The target is an SRPBCC family protein.

Target sequence: MTEVIASGIIDADPETVWAGLRDFSGPARWVRNIATSEIEGNQAGDQVSAIRRLVFDNGNELRERLIALSDHDRYFRYAVLPTEKLPISDYNGKVQVIPVVEGNRSLVHWCGNFSVSEAEQDEVCAWVRGIYQRDIEDMQAYFARS

Starting binder sequence: PTKEEIELGMAIYLAKMAKVLAKMKEKLKKGENLEKLIKRFLWLVWAFLQDYSEYADEKVKKTLKKYEKEFEKLEKAYKEREAKRNN

Co-folded model of the target and the binder:
């Protein structure tokens, strides 16, 4: 089991950022390489157990389940459902919005925990970290005060 | 990231794909298991496309297609061998 962490400051208040991130169907609005993001079935985008189906620009797909959501603490946890194309298993992610009082800004903290073979661990962790960093940059661009 | 970092990243992924294909050929000749190598190749293509597809020029795209065709041949040969062994 290994852990990957990334974080970044978004120039927007925590309520604005959280209102966007708490919609589990939302990633296509800010992540540059996601073509569609939709909740499967009739569940709401903030409903625990909802599954989002992500379709990337390259045609690859991921399915992710919302495990926990807290409006009080402004975090959600999610799992990536198994796929044969990824070398990771038992993935659990957490995204949290933390207030930065100076400038009424937001710190986004993103961590993932998963299993990967020892031989591939460094390479895969670097890849996952790069995804987090790029997606946080996309959040920064999307949420910044206009 | 810089143009140089992007070009290096693409080259590294393509080199890794080539290395996996070479190992698949070796193991196929020896009658060995290819499951881990198949999974690794699929992931390398996914990661490449996710991070670099918008930067790939025609030479890079041609190389990727060549590697994907080679992978398909090796995977098909392996799956046919395994179907025979399991029946």
């Amino acid at each position: 089991m290994t852990e990957v962490i990334a974080s970044g400051i978004i120039d927007a208040d925590p309520e604005t950022v959280w209102a966007g991130l708490r919609d589990f169907s939302g990633p296509a609005r800010w992540v540059r390489n996601i073509a569609t993001s939709e909740i499967e079935g009739n569940q709401a985008g903030d409903q625990v157990s909802a599954i989002r189906r992500l379709v990337f620009d390259n045609g690859n797909e991921l399915r992710e389940r919302l495990i926990a959501l807290s409006d009080h603490d402004r975090y959600f946890r999610y799992a990536v459902l198994p796929t044969e194309k990824l070398p990771i298993s038992d993935y659990n992610g957490k995204v949290q919005v933390i207030p930065v009082v100076e400038g009424n800004r937001s710190l986004v903290h993103w961590c993932g925990n998963f299993s990967v073979s020892e031989a591939e661990q460094d390479e895969v962790c670097a890849w996952v970290r790069g995804i987090y960093q790029r997606d946080i940059e996309d959040m920064q661009a999307y949420f910044a005060r206009s | 990231p810089t143009k140089e970092e992007i070009e290096l990243g693409m080259a590294i992924y393509l080199a890794k794909m080539a290395k996996v294909l070479a190992k698949m050929k070796e193991k196929l000749k020896k009658g060995e298991n290819l499951e881990k190598l198949i999974k690794r190749f699929l992931w390398l293509v996914w990661a490449f496309l996710q991070d670099y597809s918008e930067y790939a020029d025609e030479k890079v795209k041609k190389t990727l297609k060549k590697y994907e065709k080679e992978f398909e041949k090796l995977e098909k040969a392996y799956k046919e061998r395994e179907a025979k062994r399991n029946n």

The structures and binding effects described here, however plausible, are computed rather than measured.

The first candidate changes binder lysine 39 to tryptophan and leucine 42 to tyrosine. The lysine grazes target Glu84 and Leu86, and the leucine grazes Lys85 in the same target loop. The variant is predicted to perform far worse than the starting design, which remains the baseline. No reliable bound arrangement emerges, perhaps because the rings are too bulky together beside this loop.

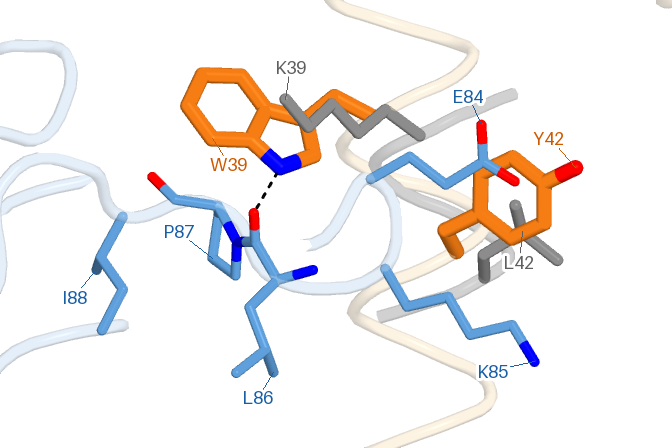
Lysine 39 to tryptophan and leucine 42 to tyrosine beside target Glu84 to Ile88, with old side chains gray, new ones orange and target residues blue. Only one of the repeated predictions is pictured each time, with dashes for its possible hydrogen bonds; the text counts only contacts that most of the models share.

The next candidate takes lysine 39 to arginine and glutamine 50, which rests against target Trp127 and Ile131, to threonine. It is the stronger binder in prediction and becomes the baseline. Thr50 keeps the glutamine's partners, while Arg39 lies against target Lys85 and Pro87 and forms a salt bridge with Glu120. The added charge pair may explain the gain, though neither replacement is tested alone.

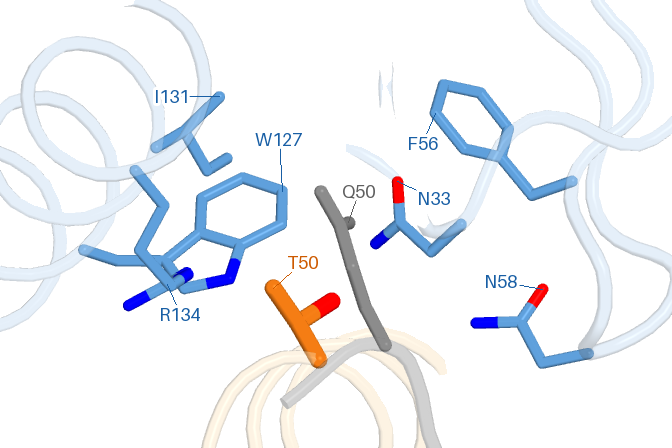
Glutamine 50 to threonine, near target Phe56, Trp127 and Ile131.

Binder Arg40 forms salt bridges with target Glu120 and Glu123, as binder Asp51 does with target Arg134. On changing arginine 40 to lysine and aspartate 51 to asparagine, predicted affinity falls steeply, and the binder cannot be placed with confidence. Lysine keeps the charge but lacks arginine's broad hydrogen-bonding group, and asparagine is neutral, so both pairings may suffer.

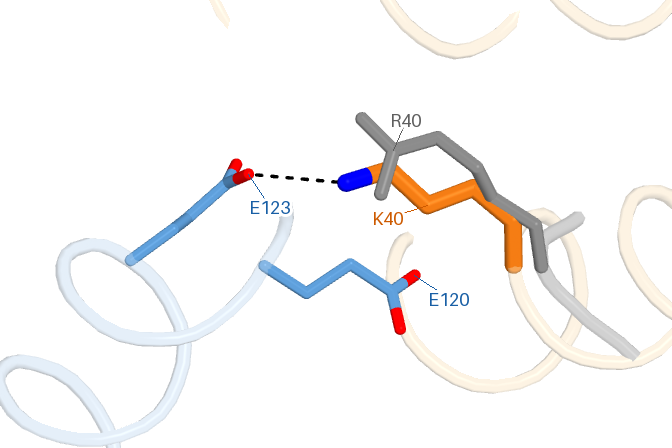
Arginine 40 to lysine, facing target Glu120 and Glu123.

Changing alanine 47 to leucine enlarges a binder side chain that sits against target Trp127. In the calculation this hurts binding badly and leaves no dependable complex. The binder helix probably passes so close to the indole ring that a methyl group fits where leucine cannot.

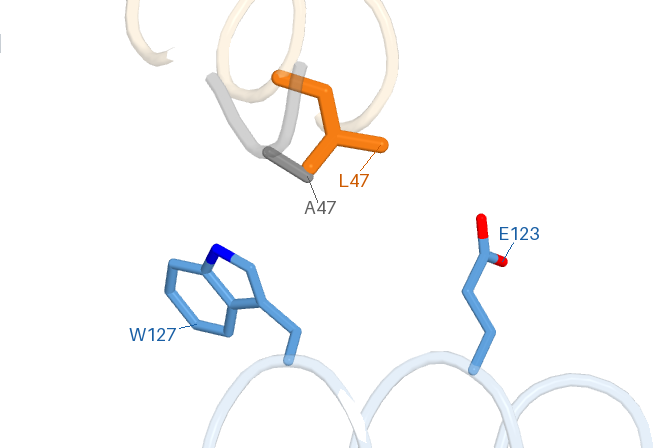
Alanine 47 to leucine, beside target Glu123 and Trp127.

Arginine 40 to tyrosine puts an aromatic ring at the binder position that pairs with target Glu120 and Glu123. This candidate is expected to perform far worse than the baseline. Tyrosine touches both glutamates and hydrogen-bonds to Glu123, but the salt bridges vanish, as does the one from binder Arg39 to target Glu120. Neutral contact seems a poor substitute for positive charge at this acidic patch.

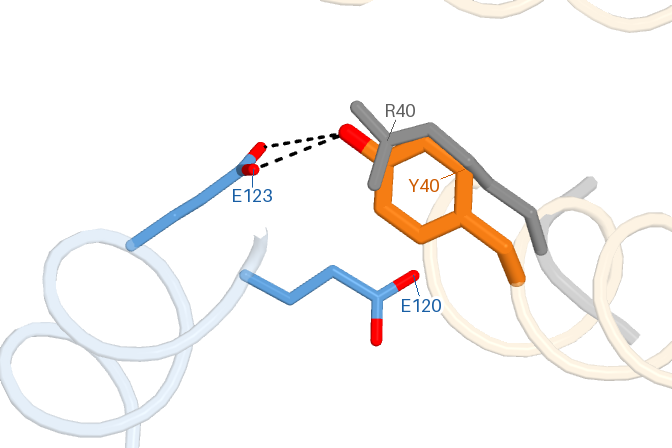
Arginine 40 to tyrosine, with target Glu120 and Glu123.

Binder Trp43 nestles among target Pro87, Glu123, Val124 and Trp127, a helical turn from where binder Ala47 meets Trp127. Built with tryptophan 43 to tyrosine and alanine 47 to proline, the next candidate is modelled as much the weaker binder, with no trustworthy placement. The smaller ring may fill the site poorly, and proline may distort the helix.

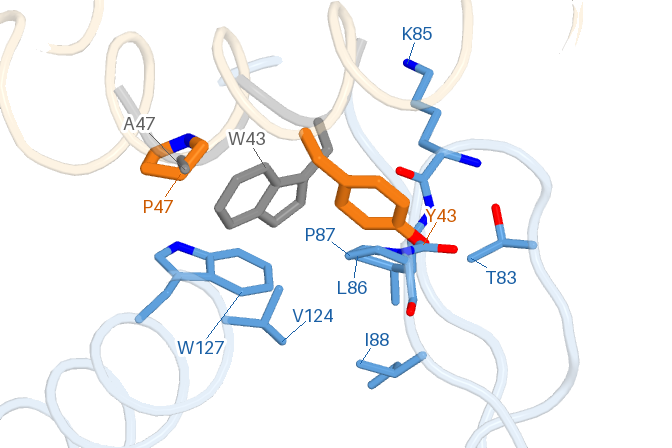
Tryptophan 43 to tyrosine and alanine 47 to proline, laid onto the earlier design's pose near target Pro87, Val124 and Trp127.

Arginine 39 to serine shortens the binder side chain that reaches target Lys85, Pro87 and Glu120. Predicted affinity goes down. Serine hydrogen-bonds to the backbone of target Glu84, which binder Leu42 now also touches, but this apparently does not repay the loss of arginine's reach and charge.

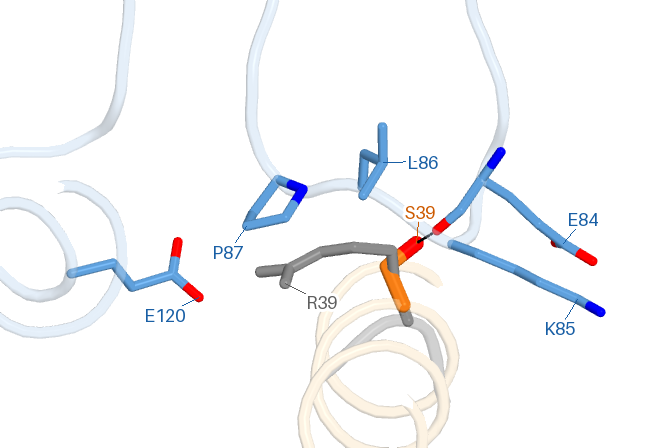
Arginine 39 to serine, near target Glu84, Lys85, Pro87 and Glu120.

Another candidate combines lysine 16 to asparagine with alanine 47 to asparagine. The lysine reaches from the binder's first helix to pair with target Glu123, while the alanine meets target Trp127. The replacements greatly hurt computed binding, and no convincing complex forms. Lost charge, crowding at Trp127 or both could be responsible.

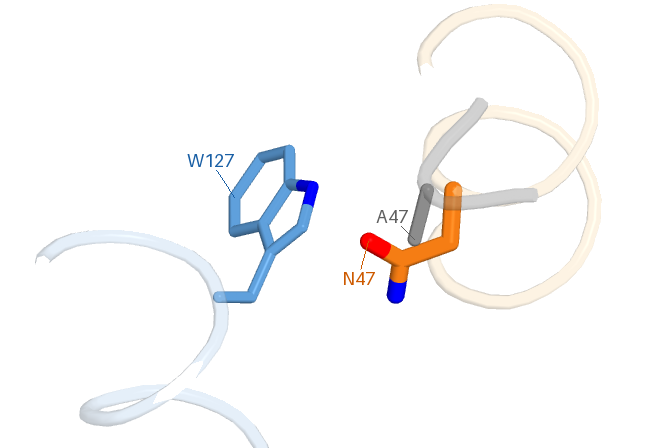
Alanine 47 to asparagine, beside target Trp127.

Lysine 16 to phenylalanine and arginine 39 to isoleucine put hydrophobic groups in place of the binder's salt bridges to target Glu123 and Glu120, respectively. The variant is predicted to fare far worse than the baseline, and its position on the target is uncertain. A likely reason is that neither new side chain can complement a carboxylate.

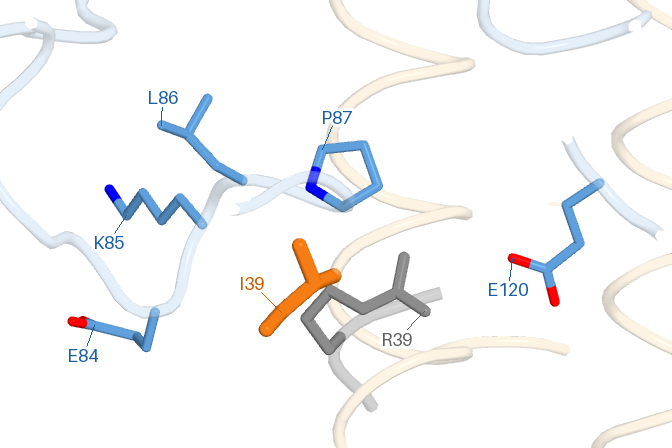
Arginine 39 to isoleucine, near target Lys85, Pro87 and Glu120.

In the baseline, binder Leu42 leans on target Lys85. The candidate with leucine 42 to alanine is the weaker binder by prediction. Alanine scarcely reaches Lys85, and binder Arg39 loses its contact there too, suggesting that a longer side chain at 42 helps seat the binder against this loop.

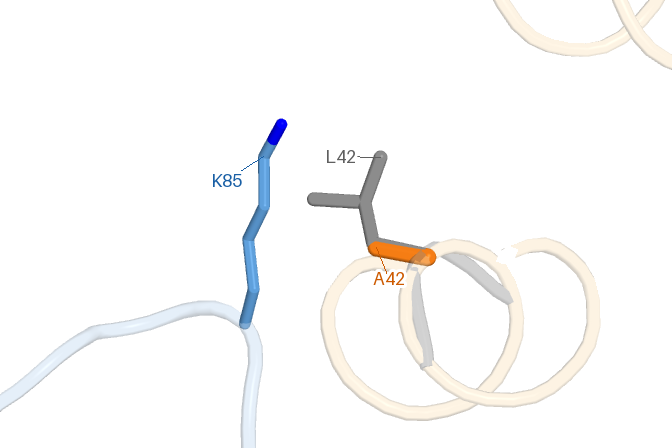
Leucine 42 to alanine, beside target Lys85.

Aspartate 51 to valine removes the binder carboxylate that pairs with target Arg134. Predicted affinity drops sharply. Valine only brushes target Trp127 and Arg134, although binder Thr50 gains a backbone hydrogen bond with Arg134. The short, branched side chain appears to surrender the salt bridge without supplying useful packing.

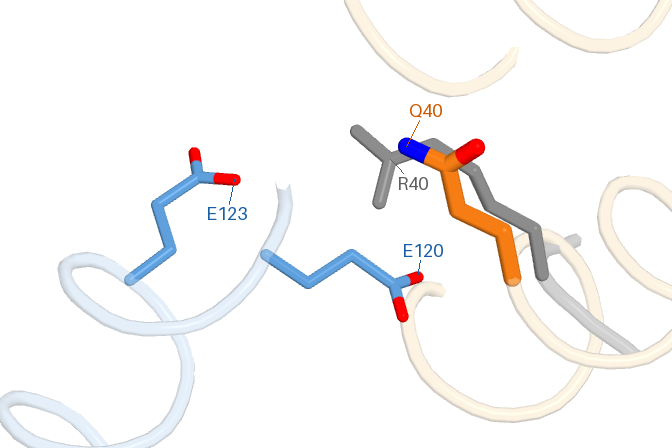
Arginine 40 to glutamine, facing target Glu120 and Glu123.



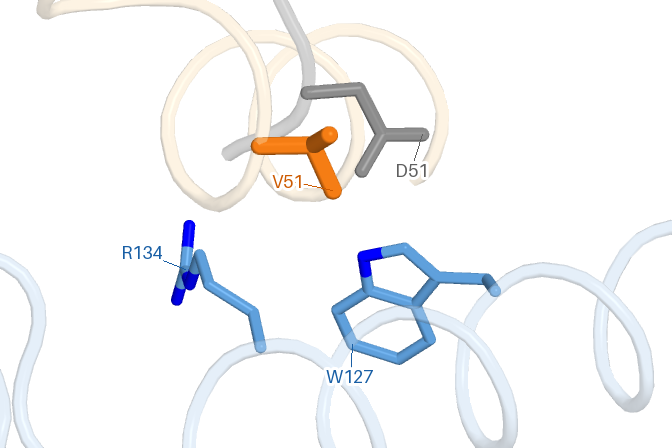
Aspartate 51 to valine, near target Trp127 and Arg134.

The next replacements are leucine 42 to lysine and tryptophan 46 to phenylalanine. The leucine touches target Lys85, and the tryptophan lies among target Phe56, Asn60, Leu62, Lys85, Leu86 and Trp127. The candidate is predicted to outperform the baseline, and both replacements are carried forward. Lys42 lies along target Glu84 and Lys85, forming a salt bridge with Glu84. Phe46 keeps the tryptophan's neighbors except Phe56 and gains a backbone hydrogen bond with target Asn60, as binder Leu49 does with target Asn58. The smaller ring may let the helix settle closer, but its effect cannot be separated from that of the new charge pair.

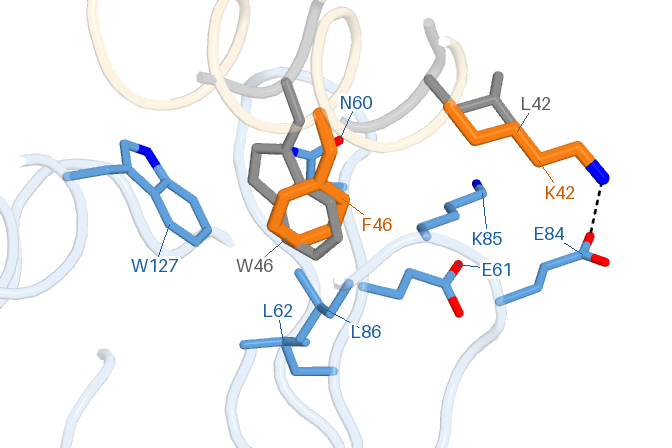
Tryptophan 46 to phenylalanine and leucine 42 to lysine, among target Asn60, Leu62, Glu84, Lys85 and Trp127.

In this baseline, binder Asp51 no longer pairs with target Arg134 and merely grazes Trp127. Changing aspartate 51 to tyrosine helps computed binding, and the candidate becomes the baseline. The ring lies across target Gly130, Ile131 and Arg134, and the residue makes a backbone hydrogen bond with Arg134. Binder Trp43, Ala47 and Thr50 gain hydrogen bonds, though Lys42 loses its packing against the target loop. Because glycine has no side chain, Gly130 plausibly leaves a flat surface for a ring to cover.

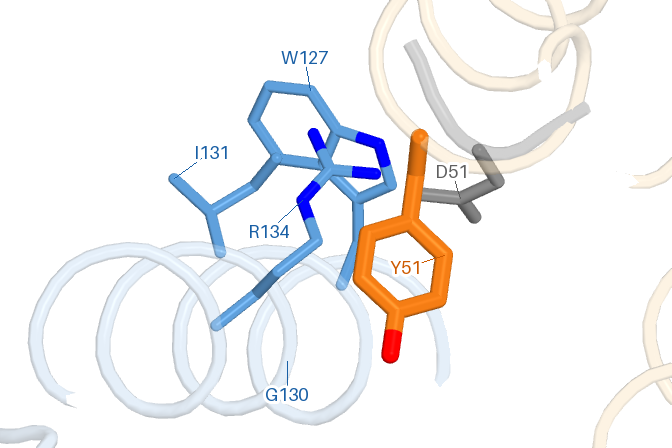
Aspartate 51 to tyrosine, near target Gly130, Ile131 and Arg134.

Tyrosine 51 to glutamine exchanges that ring on target Gly130, Ile131 and Arg134 for a flexible amide. The candidate is modelled as a far weaker binder. Glutamine only skims the target helix, and a salt bridge between binder Glu54 and target Arg134 disappears, which supports a role for the ring's broad surface.

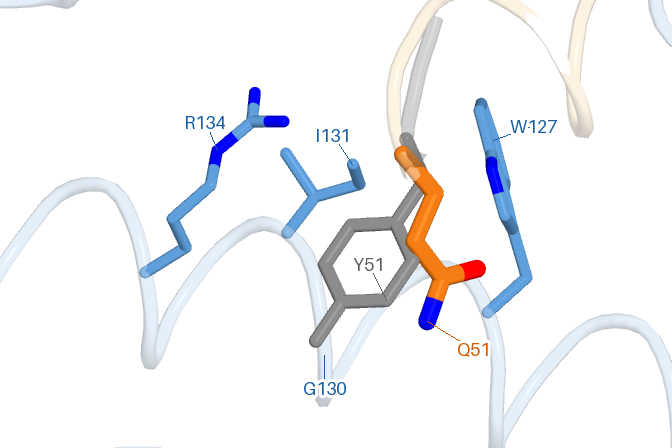
Tyrosine 51 to glutamine, near target Trp127, Ile131 and Arg134.

Arginine 40 to asparagine and tryptophan 43 to methionine alter both the binder's charge pairing with target Glu120 and Glu123 and its packing against Leu86, Pro87, Val124 and Trp127. Predicted affinity plunges, with no credible bound arrangement. Asparagine lacks the charge, and methionine probably cannot reproduce the indole's flat face or its hydrogen bond to target Glu123.

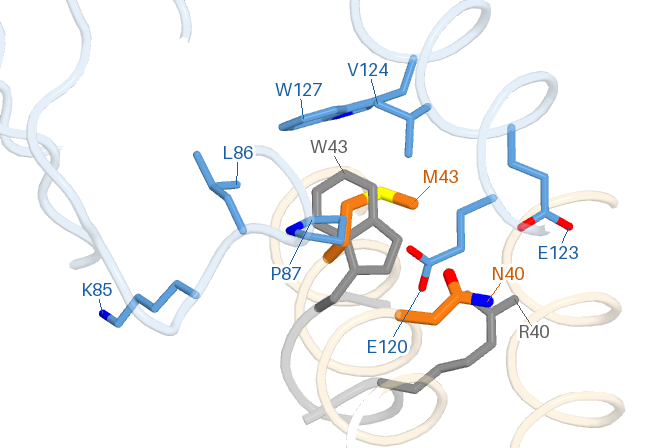
Tryptophan 43 to methionine and arginine 40 to asparagine, near target Pro87, Glu120, Glu123 and Trp127.

Binder Ala47 contacts target Trp127, while binder Tyr51 covers the next turn of the same target helix. Changing alanine 47 to tryptophan and tyrosine 51 to asparagine severely hurts computed binding and leaves the complex poorly defined. Crowding at 47 and lost packing at 51 would both agree with earlier candidates.

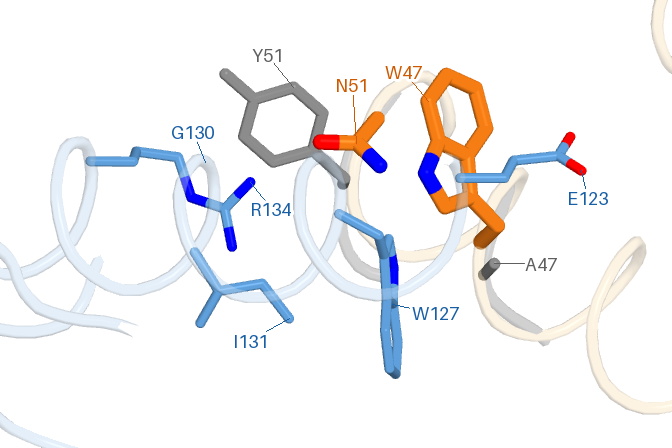
Tyrosine 51 to asparagine and alanine 47 to tryptophan, near target Trp127, Gly130, Ile131 and Arg134.

A further candidate joins tyrosine 51 to glutamine with tyrosine 55 to arginine. The first ring covers target Gly130, Ile131 and Arg134, and the second lightly touches target Arg32 and Arg134. The variant is predicted to perform far worse than the baseline. Gln51 meets target Trp127 and keeps the backbone hydrogen bond with Arg134, but Arg55 brings positive charge near target Arg32, which loses its salt bridge to binder Glu54. Repulsion may contribute, although the glutamine alone is already very costly.

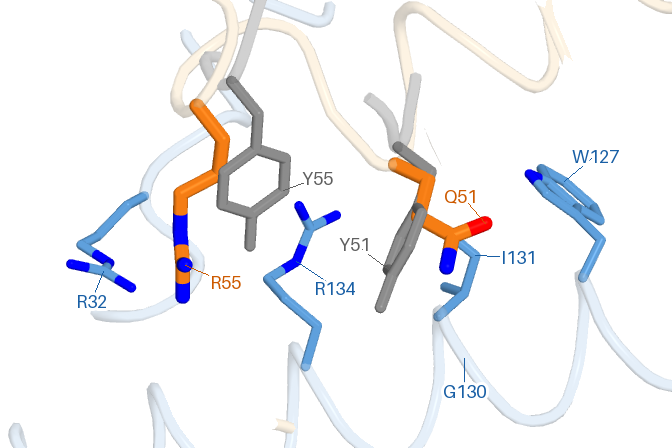
Tyrosine 51 to glutamine and tyrosine 55 to arginine, near target Arg32, Trp127 and Arg134.

The best design carries lysine 39 to arginine, leucine 42 to lysine, tryptophan 46 to phenylalanine, glutamine 50 to threonine and aspartate 51 to tyrosine. It is predicted to bind far better than the starting design, through a confidently modelled interface.

Final binder sequence: PTKEEIELGMAIYLAKMAKVLAKMKEKLKKGENLEKLIRRFKWLVFAFLTYYSEYADEKVKKTLKKYEKEFEKLEKAYKEREAKRNN

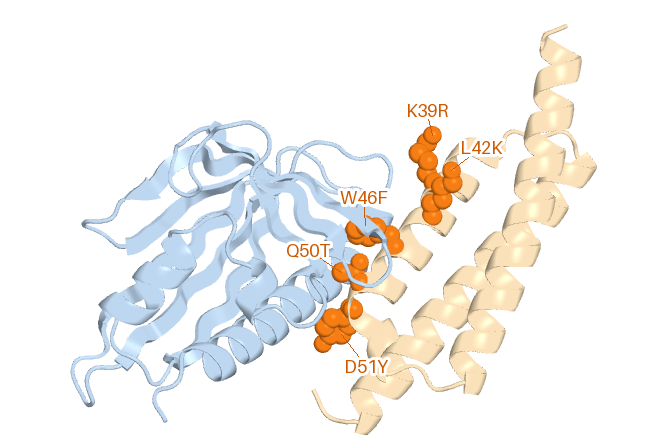
The final complex, with the target pale blue, the binder pale orange and side chains that differ from the start as orange spheres.

The predictions favor a binder helix that packs closely around target Trp127, with tryptophan at 43, phenylalanine at 46, a small alanine at 47, threonine at 50 and a tyrosine at 51 covering target Gly130 and Ile131. Complementary charges flank this core. Binder Arg40 and Lys16 meet the acidic patch of target Glu120 and Glu123, and binder Glu54 meets target Arg32 and Arg134. Long, basic side chains also appear to suit binder positions 39 and 42. The predictions argue against neutral residues facing the glutamates, shortening 39 or 42, enlarging 47, or putting valine or glutamine at 51. Replacing Trp43 and adding positive charge near target Arg32 also look unfavorable, though that evidence comes only from paired replacements.